# Designing a nanobody against a mycobacterial AMP-binding enzyme

A negatively charged aspartate, in a loop just past a hydrophobic strand, marks this site on an AMP-binding enzyme from Mycobacteriaceae. Nearby lie a glutamate and a second loop rich in small residues. All structures and binding effects here are computed estimates, and only experiments could confirm them.

Target sequence, possibly one domain of the enzyme: EQVKIRGYRIELGEIRSALAGLDGIEQAAVIAREDSPGDKRLVGYVTESVTGAADPADIRARLGQRLPAYMVPAAVVVLDALPLTVNGKLNVRALPAPEYIEREKYCAP

Starting nanobody: DVQLQESGGGLVQAGGSLRLSCAASGSILSYRAMGWWRQAPGKEREFVARIVPGEPPLLADSVKGRFTISIDSAENTLALQMNRLKPEDTAVYYCFAQRGIRYWGQGTQVTVSS

Here is the predicted structure of the unmutated complex.
């Protein structure tokens, strides 16, 4: 699935695969969210293979080592479980909005 | 939602001990997990320990045998007992809780001098 964000065509599957390939991640999903009008952002959702052993900042940093900066999700949320529909598909509407961390953007010049 | 407040940090000489506490706003046994991460200056955050109610604790290899994690259900707090502290343990220690999503406290500074 492709999305267009700030002039980039982004394959969500590539980001999802990179997330799922990180140590300590059990399941991963990636979506584009528009929580503020006109402000489309990538968000990753992960579950842990060992509860408590994943950290969103570490995950984003490790993704930055593998992917171009524009493909790194603006936020990563650690969930107990990915929400599914009755058909076993990802329930996108049930995914919580993340707290976008402006401090990380400002503190990493 | 979940509010976490760490306490017990401070300055201690190498070989000494500190006990960190984390007060939680809800019943501590209702969380899927609680634990600690730490971040040294200029380094990425690293896992320290976590506890899942009803299961044995899990600790990072770097702290096994020196740190103990426990829940005090009567006080509704999570504790981290840190013994035989080393300068390498110097970091901001963050309490976390998992219930649906991951919640974090504001952190408490631990400084171990030689």
């Amino acid at each position: 699935e492709q999305v267009k964000i700030r002039g980039y065509r982004i394959e969500l599957g590539e980001i999802r695969s990179a997330l799922a390939g990180l140590d300590g991640i059990e399941q991963a999903a990636v979506i584009a969210r528009e929580d503020s009008p006109g402000d489309k952002r990538l968000v990753g959702y992960v579950t842990e293979s060992v509860t408590g052993a994943a950290d969103p900042a570490d995950i984003r940093a490790r993704l930055g080592q593998r992917l171009p900066a524009y493909m790194v999700p603006a936020a990563v949320v650690v969930l107990d479980a990915l929400p599914l529909t009755v058909n076993g598909k990802l329930n996108v509407r049930a995914l919580p909005a993340p707290e976008y961390i402006e401090r990380e953007k400002y503190c990493a010049p | 939602d979940v509010q976490l407040q760490e306490s017990g940090g401070g300055l201690v000489q190498a070989g000494g001990s500190l006990r960190l506490s984390c007060a939680a706003s809800g019943s501590i046994l209702s969380y899927r997990a609680m634990g600690w991460w730490r971040q040294a200056p200029g380094k990425e955050r690293e896992f320290v320990a976590r506890i899942v109610p009803g299961e044995p604790p899990l600790l990072a290899d770097s702290v096994k045998g020196r740190f103990t994690i426990s829940i005090d259900s009567a006080e509704n707090t999570l504790a981290l007992q840190m013994n035989r502290l080393k300068p390498e343990d110097t970091a901001v220690y963050y309490c976390f809780a998992q219930r649906g999503i991951r919640y974090w406290g504001q952190g408490t500074q631990v400084t171990v001098s030689s």

Residues are numbered sequentially along each chain, without an antibody numbering scheme. Every swap is made in the binder, and each design is built on and compared with the current lead, initially the starting nanobody.

## 1. Positions 96 and 101

What does F96A+I101V do to CDR3, where F96 rests on target G52 and I101 on target V77?

The pair is predicted to improve binding and becomes the current lead. A96 has no stable contact, and V101 only grazes the target. Binder W37 and R50 now pack against target G52, and binder V52 against target T51, although W37 and F47 give up some earlier contacts. Less bulk may let the target loop resettle, but neither swap can be credited alone.

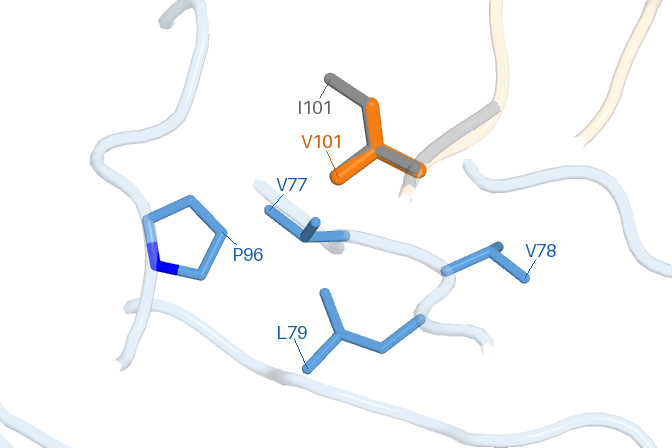
I101V beside target V77, V78, L79 and P96, with the old side chain gray, the new one orange and target residues blue. The close-ups each come from a single predicted structure, whose polar contacts are dashed; the text follows the consensus of the predictions, so the two can differ.

## 2. Position 100

Binder G100 hydrogen-bonds to target D80 through its backbone, so how does the polar swap G100N fare?

It ranks far worse, and no reliable complex emerges. Glycine fits tight spaces and adopts backbone angles that other residues find costly, and either property could matter here.

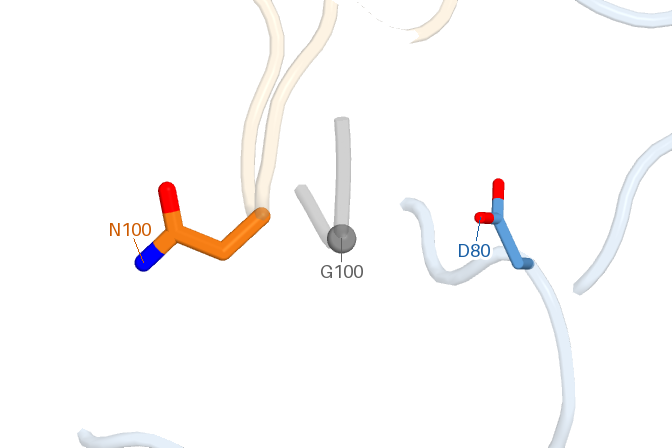
G100N with target D80.

## 3. Position 100

What if G100K puts a positive charge on the residue whose backbone holds target D80?

Predicted affinity is much lower, and the binder's placement becomes uncertain. Any attraction to the aspartate apparently fails to offset the loss of glycine.

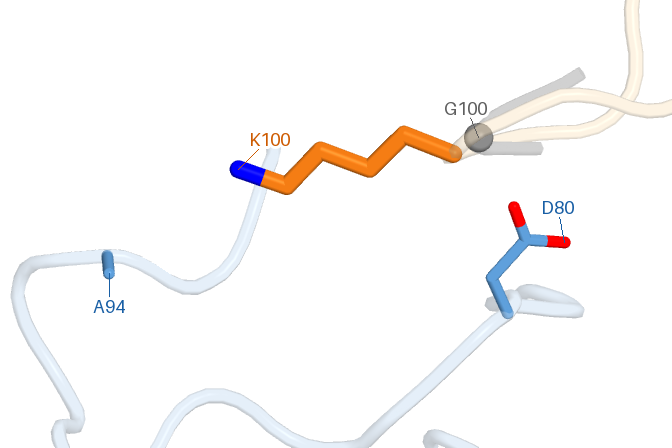
G100K with target D80 and A94.

## 4. Positions 52 and 99

V52 in CDR2 packs against target T51, while R99 in CDR3 only brushes target D80. What comes of V52A+R99K?

This design ranks better and takes over as the current lead. A52 touches T51 lightly, and K99 remains marginal to D80. These contacts do not explain the gain, and the two swaps are not tested separately.

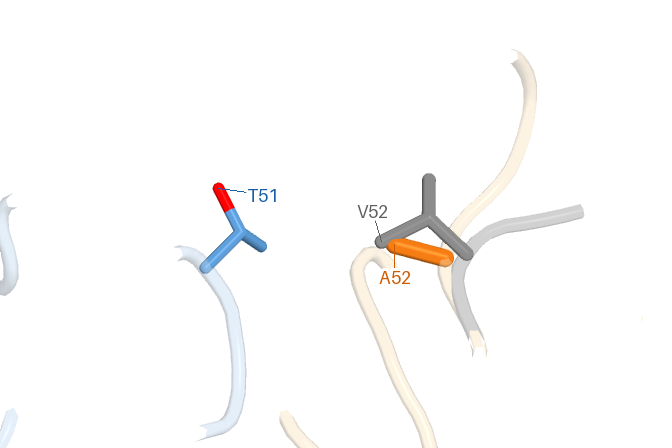
V52A with target T51.

## 5. Positions 55 and 58

How does E55M+L58N affect two CDR2 residues that skim target T51 and V50, respectively?

The combination is computed to be strongly unfavorable. Neither new residue keeps a stable contact. Binder R32 gains a hydrogen bond to target T51 and a salt bridge to D80, but binder F47 leaves target A53. The original residues may help shape the binding surface indirectly.

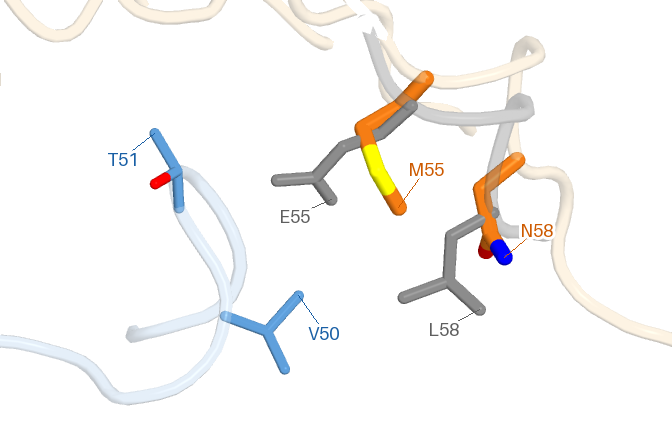
E55M+L58N with target V50 and T51.

## 6. Position 102

Binder R102 forms a salt bridge with target E48, hydrogen-bonds to the backbones of A54 and V78, and packs against G52 and V78. What follows from R102V?

The swap is predicted to impair binding severely, leaving no dependable binding arrangement. Valine is short and uncharged, so it probably cannot link E48 to the neighboring loop.

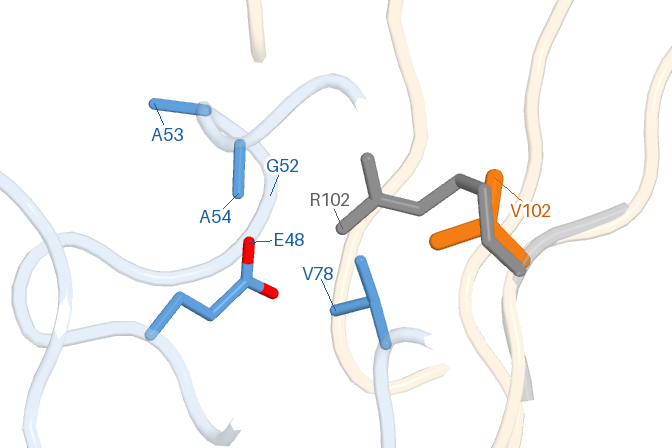
R102V overlaid on the earlier design's pose, with target E48, G52, A54 and V78.

## 7. Positions 100 and 102

What happens when G100N+R102H changes both the backbone partner of target D80 and the salt-bridge partner of target E48?

Predicted affinity falls steeply, and the complex cannot be modelled with confidence. Histidine is shorter than arginine and mostly neutral, but its effect is unclear because G100N alone already ranks far worse.

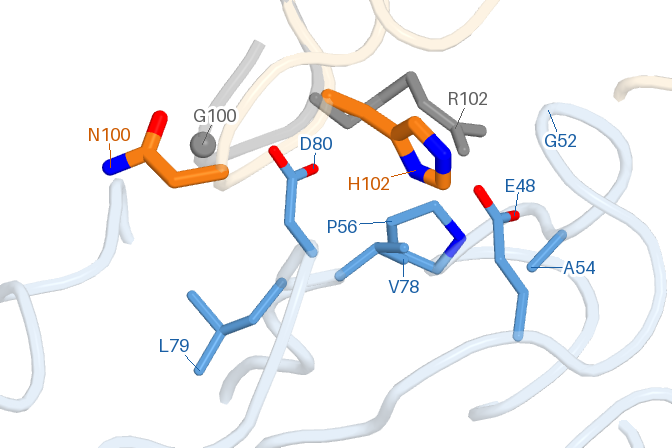
G100N+R102H overlaid on the earlier design's pose, with target E48, A54, V78 and D80.

## 8. Positions 33 and 100

A33 in CDR1 sits against target T51, and G100 bonds to target D80. How do the two leucines of A33L+G100L perform?

They are predicted to be very damaging, and no convincing placement is found. Both add bulk close to the target, though losing the glycine could be enough to explain the result.

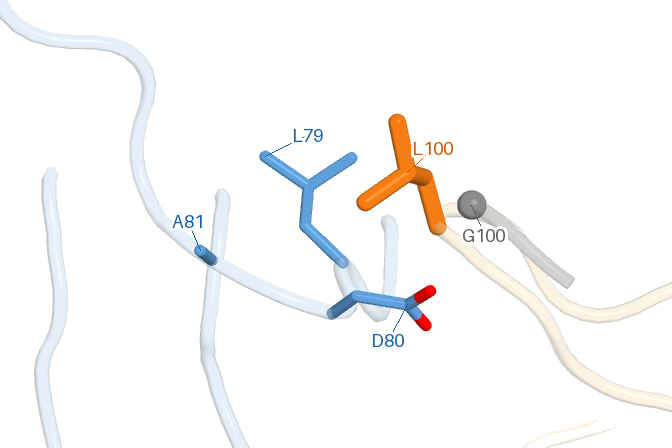
G100L overlaid on the earlier design's pose, with target L79, D80 and A81.

## 9. Position 102

Where does R102K rank, given that the arginine contacts target E48, G52, A54 and V78?

It is predicted to be advantageous and becomes the current lead. Lysine keeps the E48 salt bridge, the hydrogen bond to the A54 backbone and the packing on V78, while dropping the G52 contact and the V78 backbone bond. Its smaller charged tip may fit more comfortably, although the contacts alone do not show why it is preferred.

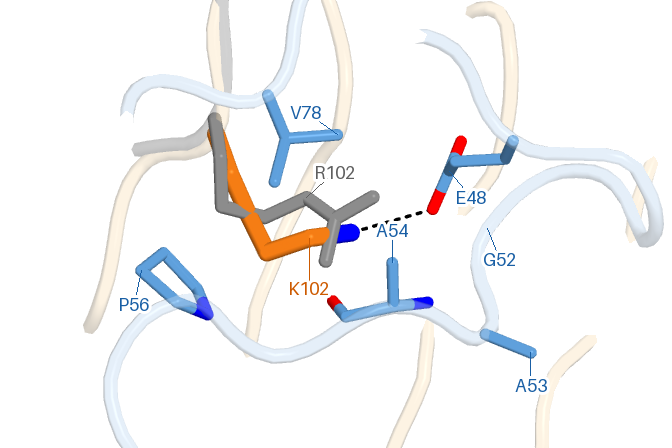
R102K with target E48, G52, A54 and V78.

## 10. Position 58

Binder L58 makes only glancing contact with target V50, so what is the effect of L58P?

The design ranks far below the current lead. P58 has no steady contact. Despite new contacts from binder R32 and R50, F47 leaves target A53, V101 leaves target V77, and K102 loses its salt bridge. F47 also loses that contact in design 5, suggesting that leucine supports the surrounding binder surface.

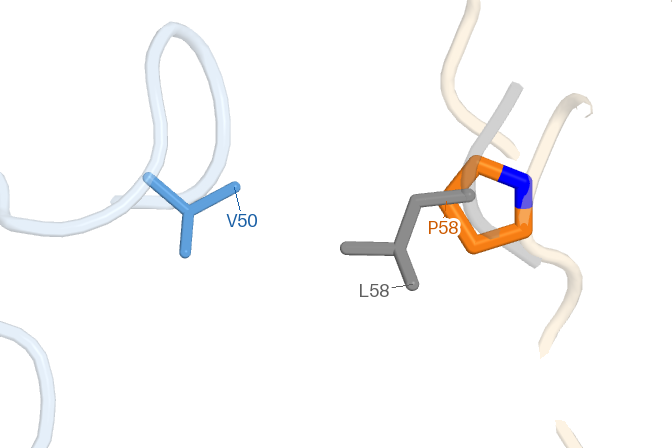
L58P with target V50.

## 11. Positions 33 and 102

What does A33N+K102L do, replacing the alanine on target T51 and the lysine that reaches target E48, A54 and V78?

It is computed to be highly unfavorable, with no trustworthy pose. Leucine cannot form a salt bridge, echoing R102V, and asparagine may crowd T51. Either could contribute.

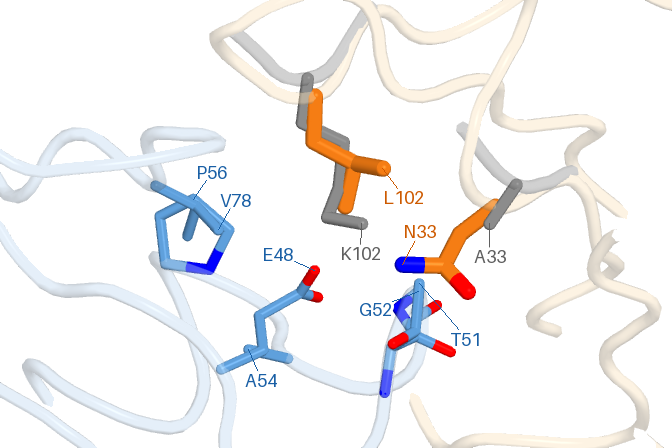
A33N+K102L overlaid on the earlier design's pose, with target E48, T51, A54 and V78.

## 12. Positions 33 and 102

With the same contacts to target T51, E48, A54 and V78 in play, how does A33T+K102R compare?

Its predicted affinity is far lower. T33 packs against target T51 and G52, and R102 retains the E48 salt bridge, but binder V101 comes off target V77. The drop exceeds the earlier gap between arginine and lysine, so the bulkier threonine probably adds to it.

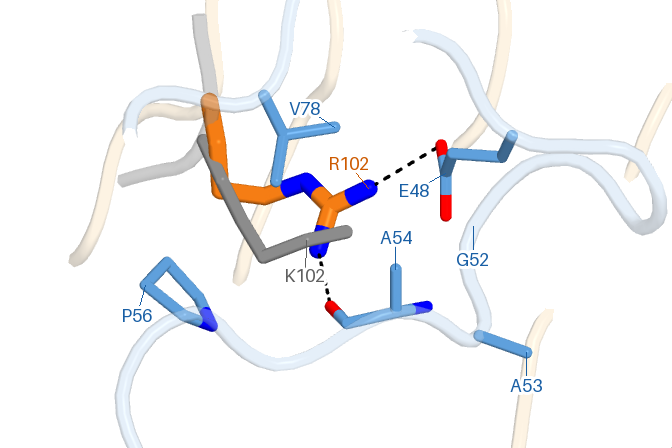
K102R with target E48, G52, A54 and V78.

## 13. Position 100

What results when G100F adds an aromatic ring to the residue whose backbone binds target D80?

The swap is predicted to impair binding greatly. F100 packs against target L79 and P96, but the hydrogen bonds to D80 from both this position and binder Q98 disappear. Binder R32 and R50 also lose packing, while K102 gains a bond to target G52. The ring seems to find its hydrophobic contacts by displacing CDR3.

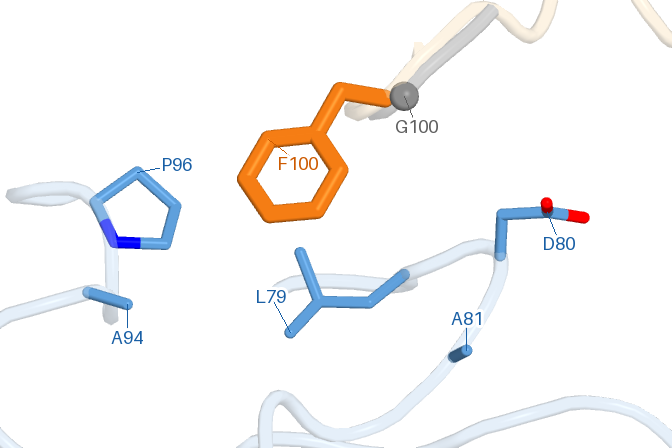
G100F with target L79, D80 and P96.

## 14. Position 100

How does G100V, with a smaller hydrophobic side chain, fare in the glycine's place against target D80?

It ranks far worse. V100 keeps the backbone-to-backbone bond with D80 but loses the other one. Binder Q98 also releases D80, and K102 trades its salt bridge for a bond to target G52. Even a modest side chain appears to distort the loop.

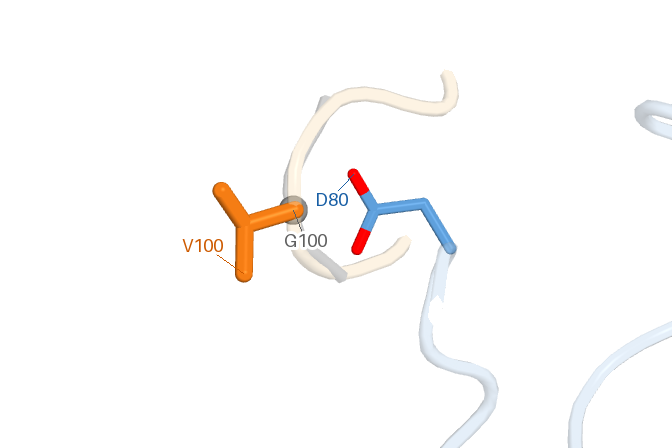
G100V with target D80.

## 15. Positions 99 and 100

Binder K99 grazes target D80, and G100 hydrogen-bonds to it. What does K99R+G100N bring?

The pair is predicted to be severely damaging, and the binding mode is unresolved. Arginine next door does not rescue G100N, consistent with a need for glycine itself.

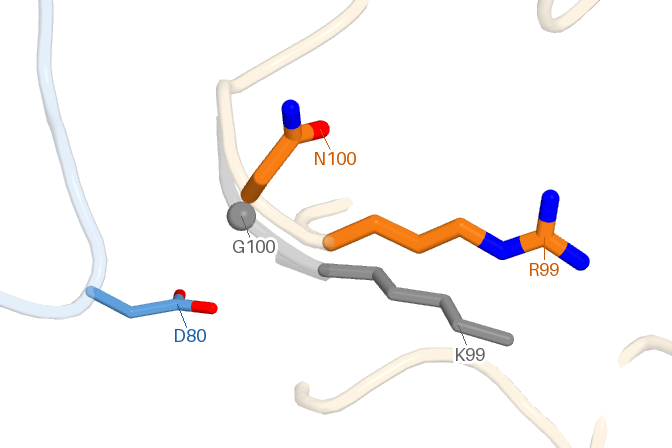
K99R+G100N with target D80.

## 16. Positions 50 and 101

R50 in CDR2 hydrogen-bonds to the backbone of target T51 and lies against G52, while binder V101 rests on target V77. What is the result of R50S+V101L?

Predicted affinity drops sharply, and no credible complex forms. Serine is probably too short to replace the arginine's contacts, and leucine may fit the strand differently, but their effects cannot be separated.

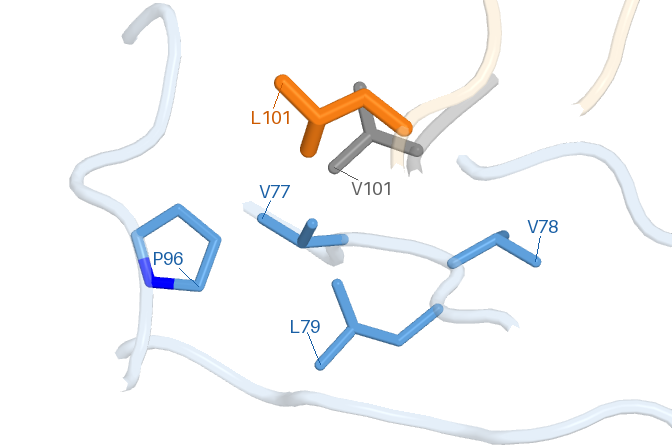
V101L with target V77, V78, L79 and P96.

## The resulting design

Design 9 is the best overall, carrying V52A+F96A+R99K+I101V+R102K. It ranks far better than the starting nanobody, and its interface is predicted with confidence.

Final sequence: DVQLQESGGGLVQAGGSLRLSCAASGSILSYRAMGWWRQAPGKEREFVARIAPGEPPLLADSVKGRFTISIDSAENTLALQMNRLKPEDTAVYYCAAQKGVKYWGQGTQVTVSS

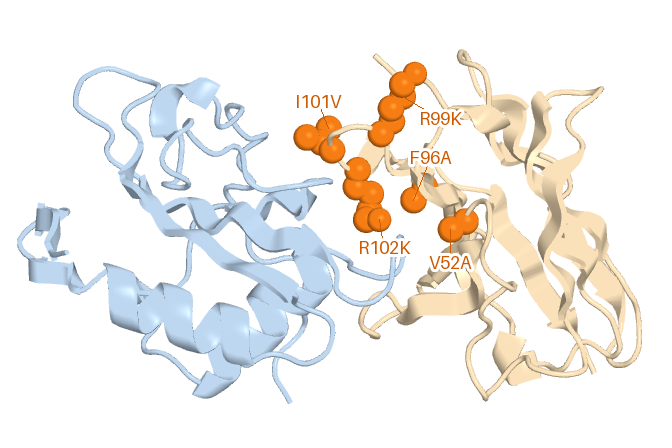
The whole final complex, with the target pale blue, the binder pale orange and side chains that differ from the start as orange spheres.

## What does this target want from a binder?

The predictions favor a CDR3 that lies closely along the target strand from V77 to L79. Glycine at binder position 100 presents its backbone to target D80, while binder Q98 hydrogen-bonds to D80 and the V78 backbone. Valine at 101 covers target V77. Position 102 needs a long, positive side chain to reach target E48 and A54, with lysine preferred over arginine.

Along the target loop from T51 to D55, the favored design pairs small binder residues, A33 and A52, with the longer R32 and R50. Framework residues W37, F47 and W104 supply aromatic packing, and R45 forms a salt bridge with target D55. Alanine at 96 and lysine at 99 belong to favorable pairs, but their individual value is unknown.

The predictions argue against any tested side chain at 100 and against uncharged residues at 102. More tentatively, they discourage enlarging A33, removing R50 or replacing L58, even though that leucine hardly reaches the target.